An aspartate on a helix of acylphosphatase, the target here, sits at the heart of this site, with a nanobody's CDR2 loop hydrogen-bonded around it. Every structure and binding outcome that follows is computed rather than measured.

Target sequence: MNSIRVKLSVRGQVQGVGFRYFTRRTAEALCLTGWVRNCADGSVEAVLEGPEEAVSAALDDLRQGPAGGHVDALHCEKEPYRGEFDGFEVRF

Starting nanobody: QLQLVESGGGLVQAGGSMRLSCAASRNITIYLMGWHRQAPGKQRELVAKISLYNTRYADSVKGRFTISRDNTKNTVYLQMNSLKVEDTAVYYCAARKSGRISLYWGQGTQVTVSS

This is the structural model for those sequences.
């Protein structure tokens, strides 16, 4: 019902382990939009938009991450919803 | 209201296998799903839980039990292999929305493992 936007910063063993593609898979299964990218400092950054309950479900999986990686910390910051994305993309 | 109905329990010999099913009354994609069990005289304990893609297991069942879900059928499964007499219990399906505390419970299904 209520759509939200969150900005994520994820630290740990999260680059080179399929984390960005895991994020896209998770988001698409929950009909969320936004993007994910690797950052130069070794972290992964993402924006998710969609229903609050779906965003919360995605975060449950992202806090654990894919089998090849390890999440040390996930920071989540709520932002004003914009409805600006048509799908979910991996950015480089 | 989410309703949960377990099935598949019964009598099985030690070393055997059994699959439990939990049918939900609505789509479960955004729910954390799980199986708990309660043996006679003991407190109810978590057996396994599953988010959309991730699973976790109690130490006592790791390597023997597998939880899975089929969101298109609104169903969660517990495959139990290498069963032991100690696995004898009433098994309950549980669900909650992510970020919420309250659990929905099924009525339970009896699993009895004979030596």
């Amino acid at each position: 019902m209520n759509s939200i936007r969150v900005k994520l910063s994820v630290r740990g063993q999260v680059q080179g382990v399929g984390f960005r593609y895991f994020t896209r898979r998770t988001a698409e299964a929950l009909c969320l939009t936004g993007w994910v990218r690797n950052c130069a400092d070794g972290s992964v950054e993402a924006v998710l938009e969609g229903p609050e309950e779906a965003v919360s479900a995605a975060l449950d999986d992202l806090r654990q991450g894919p089998a090849g990686g390890h999440v040390d910390a996930l920071h989540c910051e709520k932002e004003p919803y914009r409805g600006e994305f048509d799908g979910f993309e991996v950015r480089f | 209201q989410l309703q949960l109905v377990e099935s598949g329990g019964g009598l099985v010999q030690a070393g055997g296998s059994m699959r439990l099913s939990c049918a939900a009354s609505r789509n479960i994609t955004i729910y954390l799903m799980g199986w708990h069990r309660q043996a006679p005289g003991k407190q109810r304990e978590l057996v396994a839980k599953i988010s959309l893609y991730n699973t976790r297991y109690a130490d006592s069942v790791k390597g023997r039990f597998t939880i899975s879900r089929d969101n298109t059928k609104n169903t969660v499964y517990l495959q139990m292999n290498s069963l032991k007499v100690e696995d004898t219990a009433v098994y309950y399906c549980a669900a909650r929305k992510s970020g919420r505390i309250s659990l929905y419970w099924g009525q339970g299904t009896q699993v009895t493992v004979s030596s």

Numbering runs sequentially along each chain, not by an antibody scheme. The aspartate is target D61, held by the binder's S51 and N54 side chains and the backbone of residues 52 to 54. In CDR1, I30 rests on target E53 and A57, while in CDR3, K97 and S98 reach target E53 and D60, respectively. This nanobody is our first working design.

## Candidate 1: Y53G, S98P

Built from the working design, Y53G with S98P is predicted to be the weaker binder. Binder Y53 lies against target F22, R25, T26 and D61, and S98 hydrogen-bonds to target D60. Glycine removes the ring and proline the hydroxyl. Either could matter, but the candidate cannot be placed reliably.

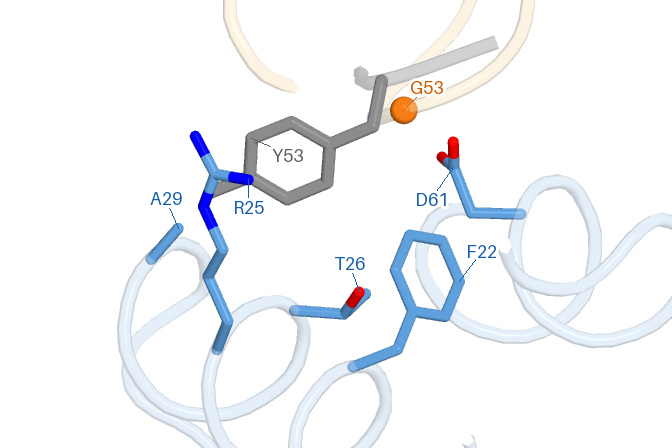
Y53G laid onto the earlier pose, with the old side chain gray, the new residue orange and target F22, R25, T26 and D61 blue. Dashes in these pictures mark polar contacts in a single prediction; some don't hold up in repeat predictions, and the text doesn't count them.

## Candidate 2: S51R, Y53W

With S51R and Y53W, predicted engagement fades sharply. Both edits add bulk beside target D61, and arginine replaces the hydroxyl that bonds to it. Crowding is plausible, though there is no trustworthy pose to check.

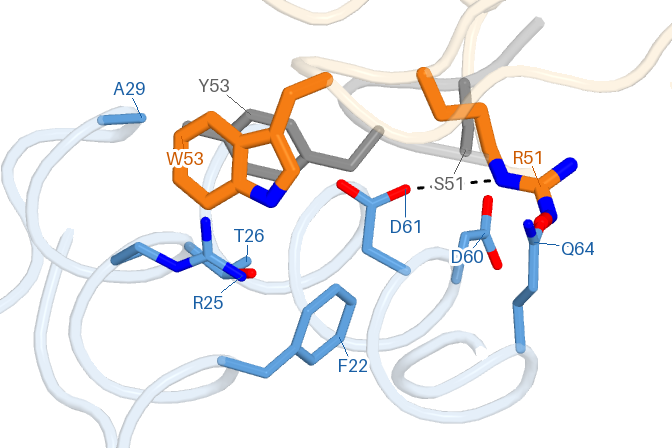
S51R and Y53W near target F22, R25, D60 and D61.

## Candidate 3: Y53D, K97H

The bottom line on Y53D with K97H is much poorer predicted binding. No dependable pose emerges. Aspartate would bring negative charge near target D61, and mostly neutral histidine probably cannot sustain lysine's salt bridge to target E53.

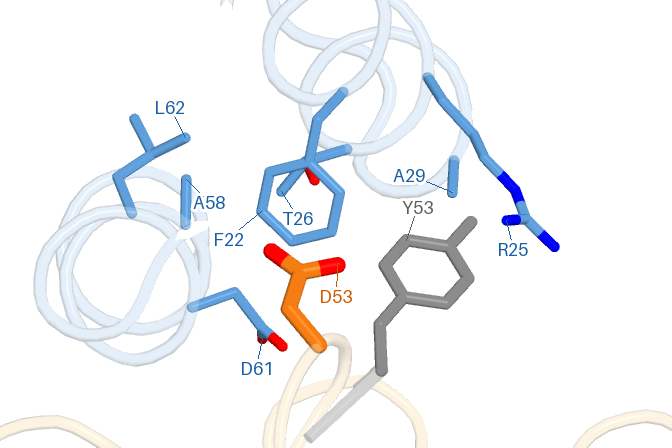
Y53D laid onto the earlier pose, near target F22, R25 and D61.

## Candidate 4: Y53N, K97Y

Adding Y53N and K97Y to the working design gives a far weaker predicted binder. Its placement is uncertain, but it gives up both the ring against target F22 and the charge facing target E53, so the blame cannot be divided.

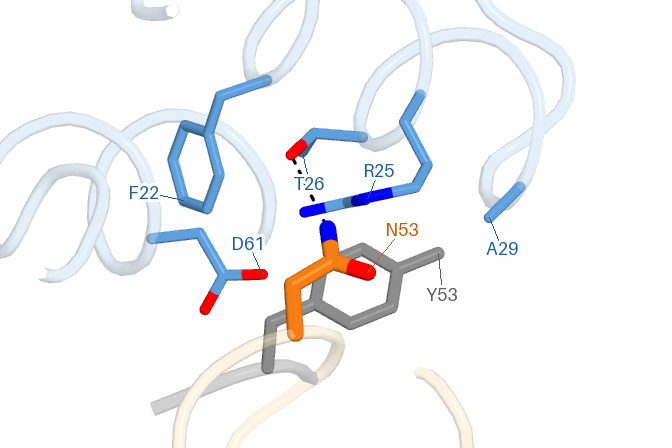
Y53N beside target F22, R25, T26 and D61.

## Candidate 5: L52R, N54Y

With L52R and N54Y, engagement is expected to fade. Binder L52 covers target L30, and N54 hydrogen-bonds to target D61 and Q64. A charge seems ill suited to the first job and a bulky ring to the second, although the new contacts are unresolved.

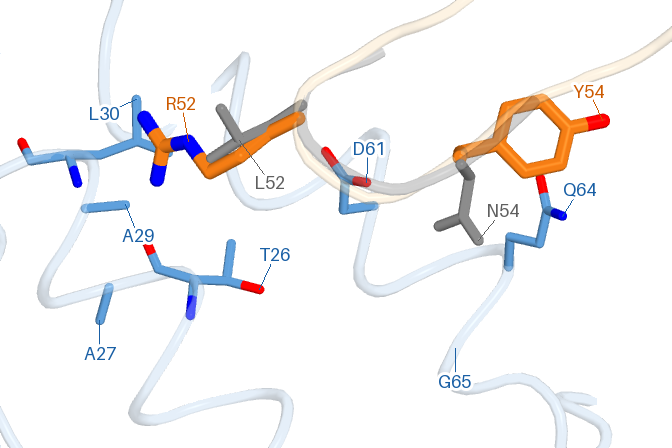
L52R and N54Y laid onto the earlier pose, near target L30, D61 and Q64.

## Candidate 6: T29W

For T29W alone, the prediction is much poorer binding. Binder T29 only grazes target A29 and L30, yet tryptophan leaves no convincing pose. Perhaps the space beside that helix is too tight for an indole.

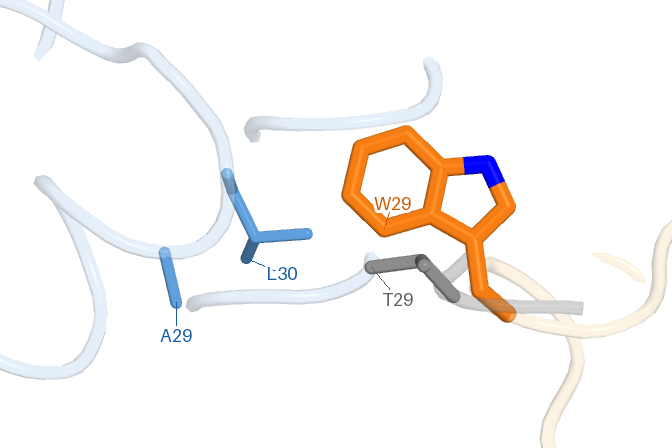
T29W next to target A29 and L30.

## Candidate 7: Y53W, K97Y

Made from the working design, Y53W with K97Y is computed to be the weaker binder. Binder position 53 stays aromatic but grows, while tyrosine cannot form the salt bridge to target E53. Without a settled pose, either edit could be responsible.

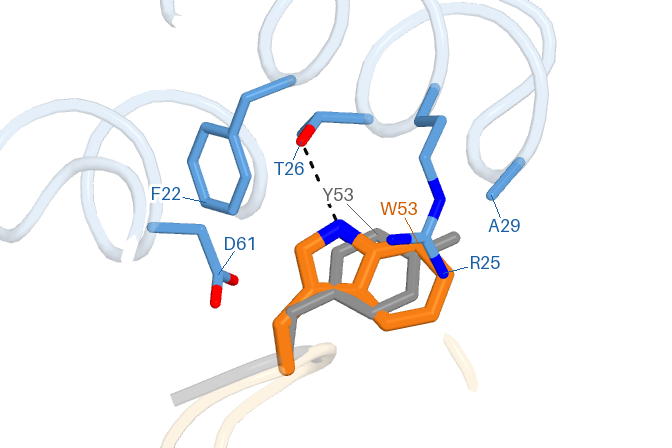
Y53W against target F22, R25, T26 and A29.

## Candidate 8: Y53I, N54Q

With Y53I and N54Q, modelled engagement falls steeply. No clear pose survives. Branched isoleucine may fit poorly where a flat ring meets target F22 and R25, and glutamine's extra methylene may misalign the amide that bonds to target D61.

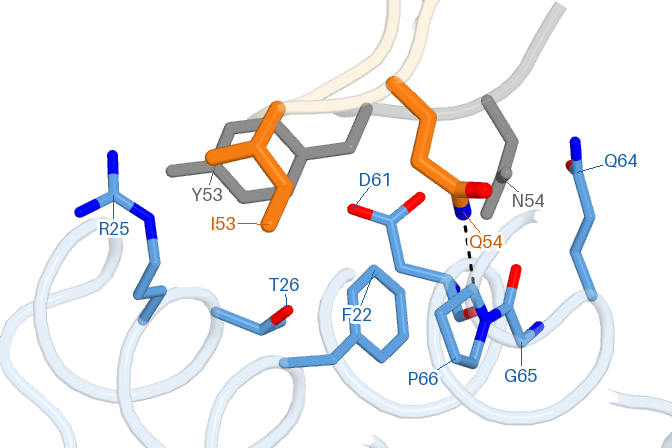
Y53I and N54Q near target F22, D61 and Q64.

## Candidate 9: T29I, Y53F

The bottom line on T29I with Y53F is improved predicted binding. Binder I29 nestles against target L30, which threonine only brushed. F53 keeps tyrosine's contacts and adds target A29. Both edits remove a hydroxyl near nonpolar side chains, which probably suits this patch, though neither is tested alone. Both enter the working design.

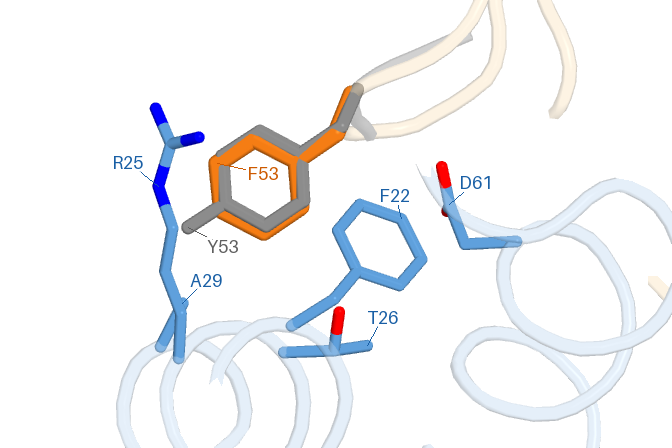
Y53F among target F22, R25, T26, A29 and D61.

## Candidate 10: I30V, S51R

Built on this new working design, I30V with S51R is the weaker predicted binder. Binder V30 keeps target A57 but loses E53. R51 trades serine's bond to target D61 for contacts with D60 and Q64. Binder F53 and N54 also lose their backbone bonds to D61, suggesting that arginine pries the loop away despite its complementary charge.

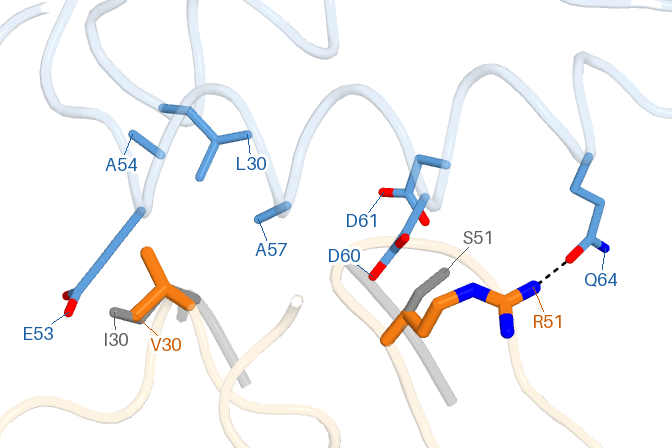
I30V and S51R with target E53, A57, D60, D61 and Q64.

## Candidate 11: I30V, R56N

With I30V and R56N, engagement is predicted to intensify. Here V30 retains both target E53 and A57, while N56 gives up arginine's hydrogen bond to target Q64, and binder K97 loses its packing against E53. These contacts do not explain the gain, but the result points further to S51R as the previous candidate's problem. Both edits carry forward.

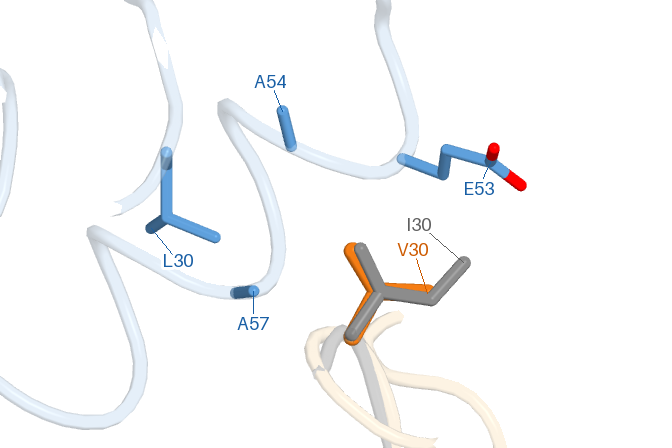
I30V beside target L30, E53, A54 and A57.

## Candidate 12: T55P

For T55P, the computed verdict is improved binding. Threonine and proline alike only skim target Q64, though binder K97 regains its packing against target E53. Proline restricts the backbone, so it may hold CDR2 in a useful shape. It joins the working design.

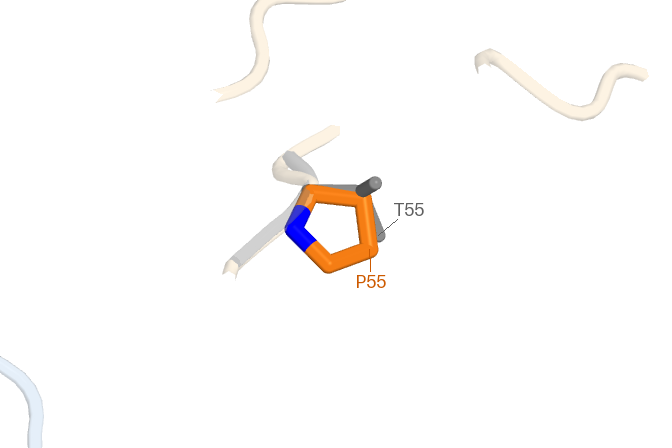
T55P, with no target residue close enough to draw.

## Candidate 13: N54S, S98I

Putting N54S and S98I into the working design yields a far weaker predicted binder. Binder N54 now bonds to target D61 and the G65 backbone, and S98 to target D60. Serine may be too short to replace the amide, and isoleucine has no hydroxyl, but the pose is too uncertain to confirm either explanation.

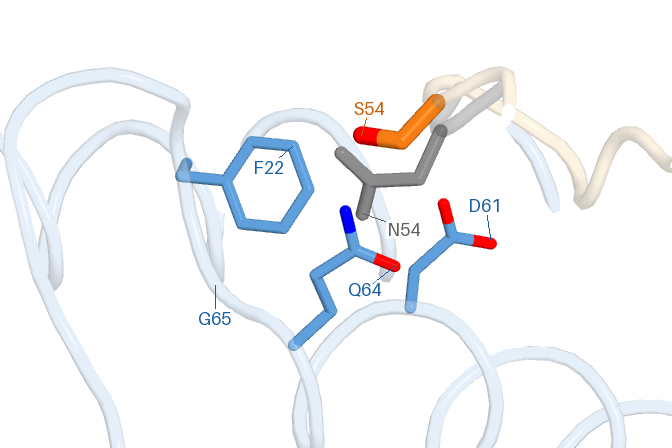
N54S laid onto the earlier pose, near target D61, Q64 and G65.

## Candidate 14: V30L, S98H

With V30L and S98H, expected engagement fades. Leucine keeps target E53 but shifts from target A57 to A54. Histidine preserves serine's contacts, adding packing against target D60 and a bond to the target S56 backbone. The extra contacts bring no net benefit, perhaps because larger side chains fit less comfortably against this helix.

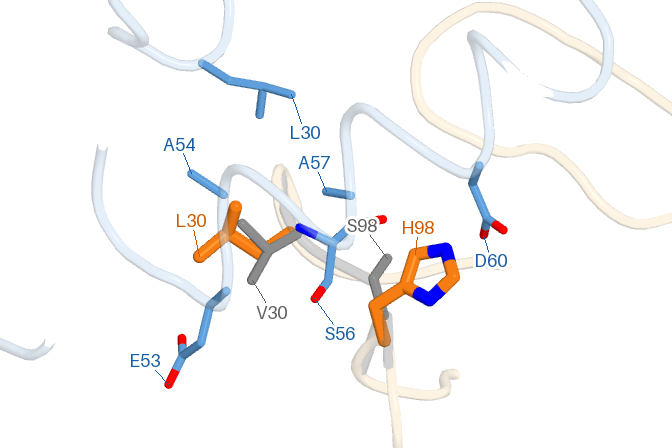
V30L and S98H along target E53, A54, S56, A57 and D60.

## Candidate 15: V30E

The bottom line on V30E is much poorer predicted binding. The glutamate still lies against target E53 and A57 and adds A54, but binder K97 loses its salt bridge to E53. A new carboxylate beside an existing one probably repels it and disturbs that pairing.

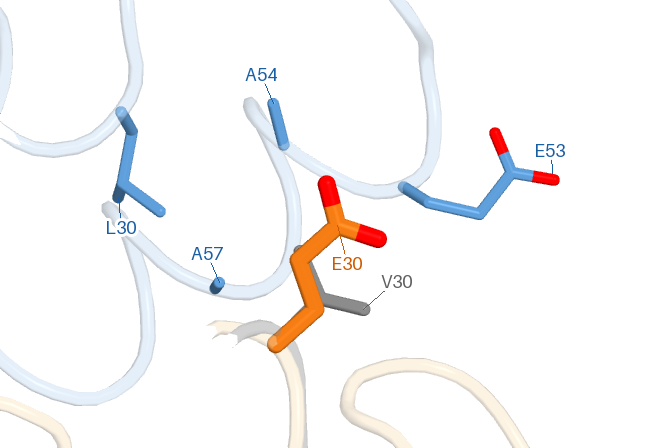
V30E facing target E53, A54 and A57.

## Candidate 16: S51G, F53Y

Derived from the working design, S51G with F53Y is modelled as a far weaker binder. Glycine loses the hydrogen bond to target D61, and binder N54 loses its side-chain bond there too. Tyrosine gives up packing against target A29 and D61, although binder L52 gains target T26. Since the starting design accommodates tyrosine, the missing serine may matter more, but the edits are not separated.

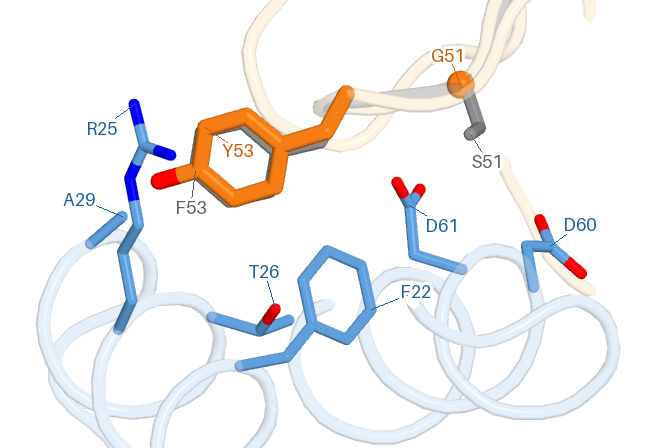
S51G and F53Y near target F22, T26, A29 and D61.

## What the target wants

The best design is candidate 12, which carries T29I, I30V, Y53F, T55P and R56N. It has a confidently modelled interface and is predicted to bind far better than the start.

Final sequence: QLQLVESGGGLVQAGGSMRLSCAASRNIIVYLMGWHRQAPGKQRELVAKISLFNPNYADSVKGRFTISRDNTKNTVYLQMNSLKVEDTAVYYCAARKSGRISLYWGQGTQVTVSS

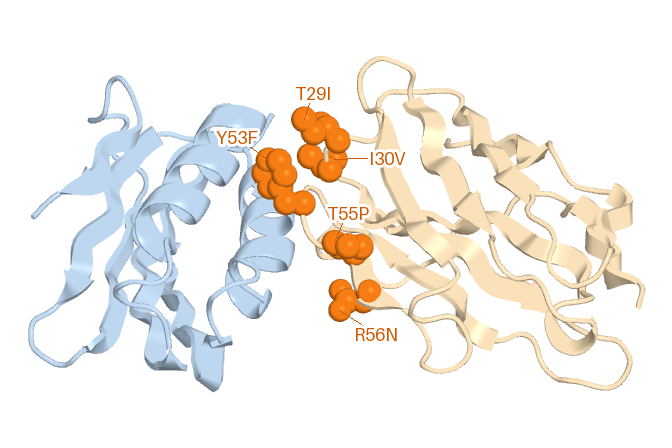
The whole final complex, with the target pale blue, the binder pale orange and side chains that differ from the start as orange spheres.

The predictions favor a CDR2 that closes around target D61, using small, polar S51 and N54 together with the backbone of residues 52 to 54. Beside this they favor nonpolar side chains: binder F53 against target F22, R25, T26 and A29, and binder I29 and L52 against target L30. Binder P55 seems to help indirectly, and N56 hydrogen-bonds to target Q64 in the final model.

Along the acidic stretch, they favor compact V30 against target E53 and A57, positive K97 paired with E53, and small S98 bonding to target D60. Most of these preferences rest on paired edits, so the clearest things to avoid are tryptophan at binder position 29 and glutamate at 30. Every candidate that replaces binder S51 or N54, or puts anything but phenylalanine or tyrosine at 53, is also predicted to bind less well.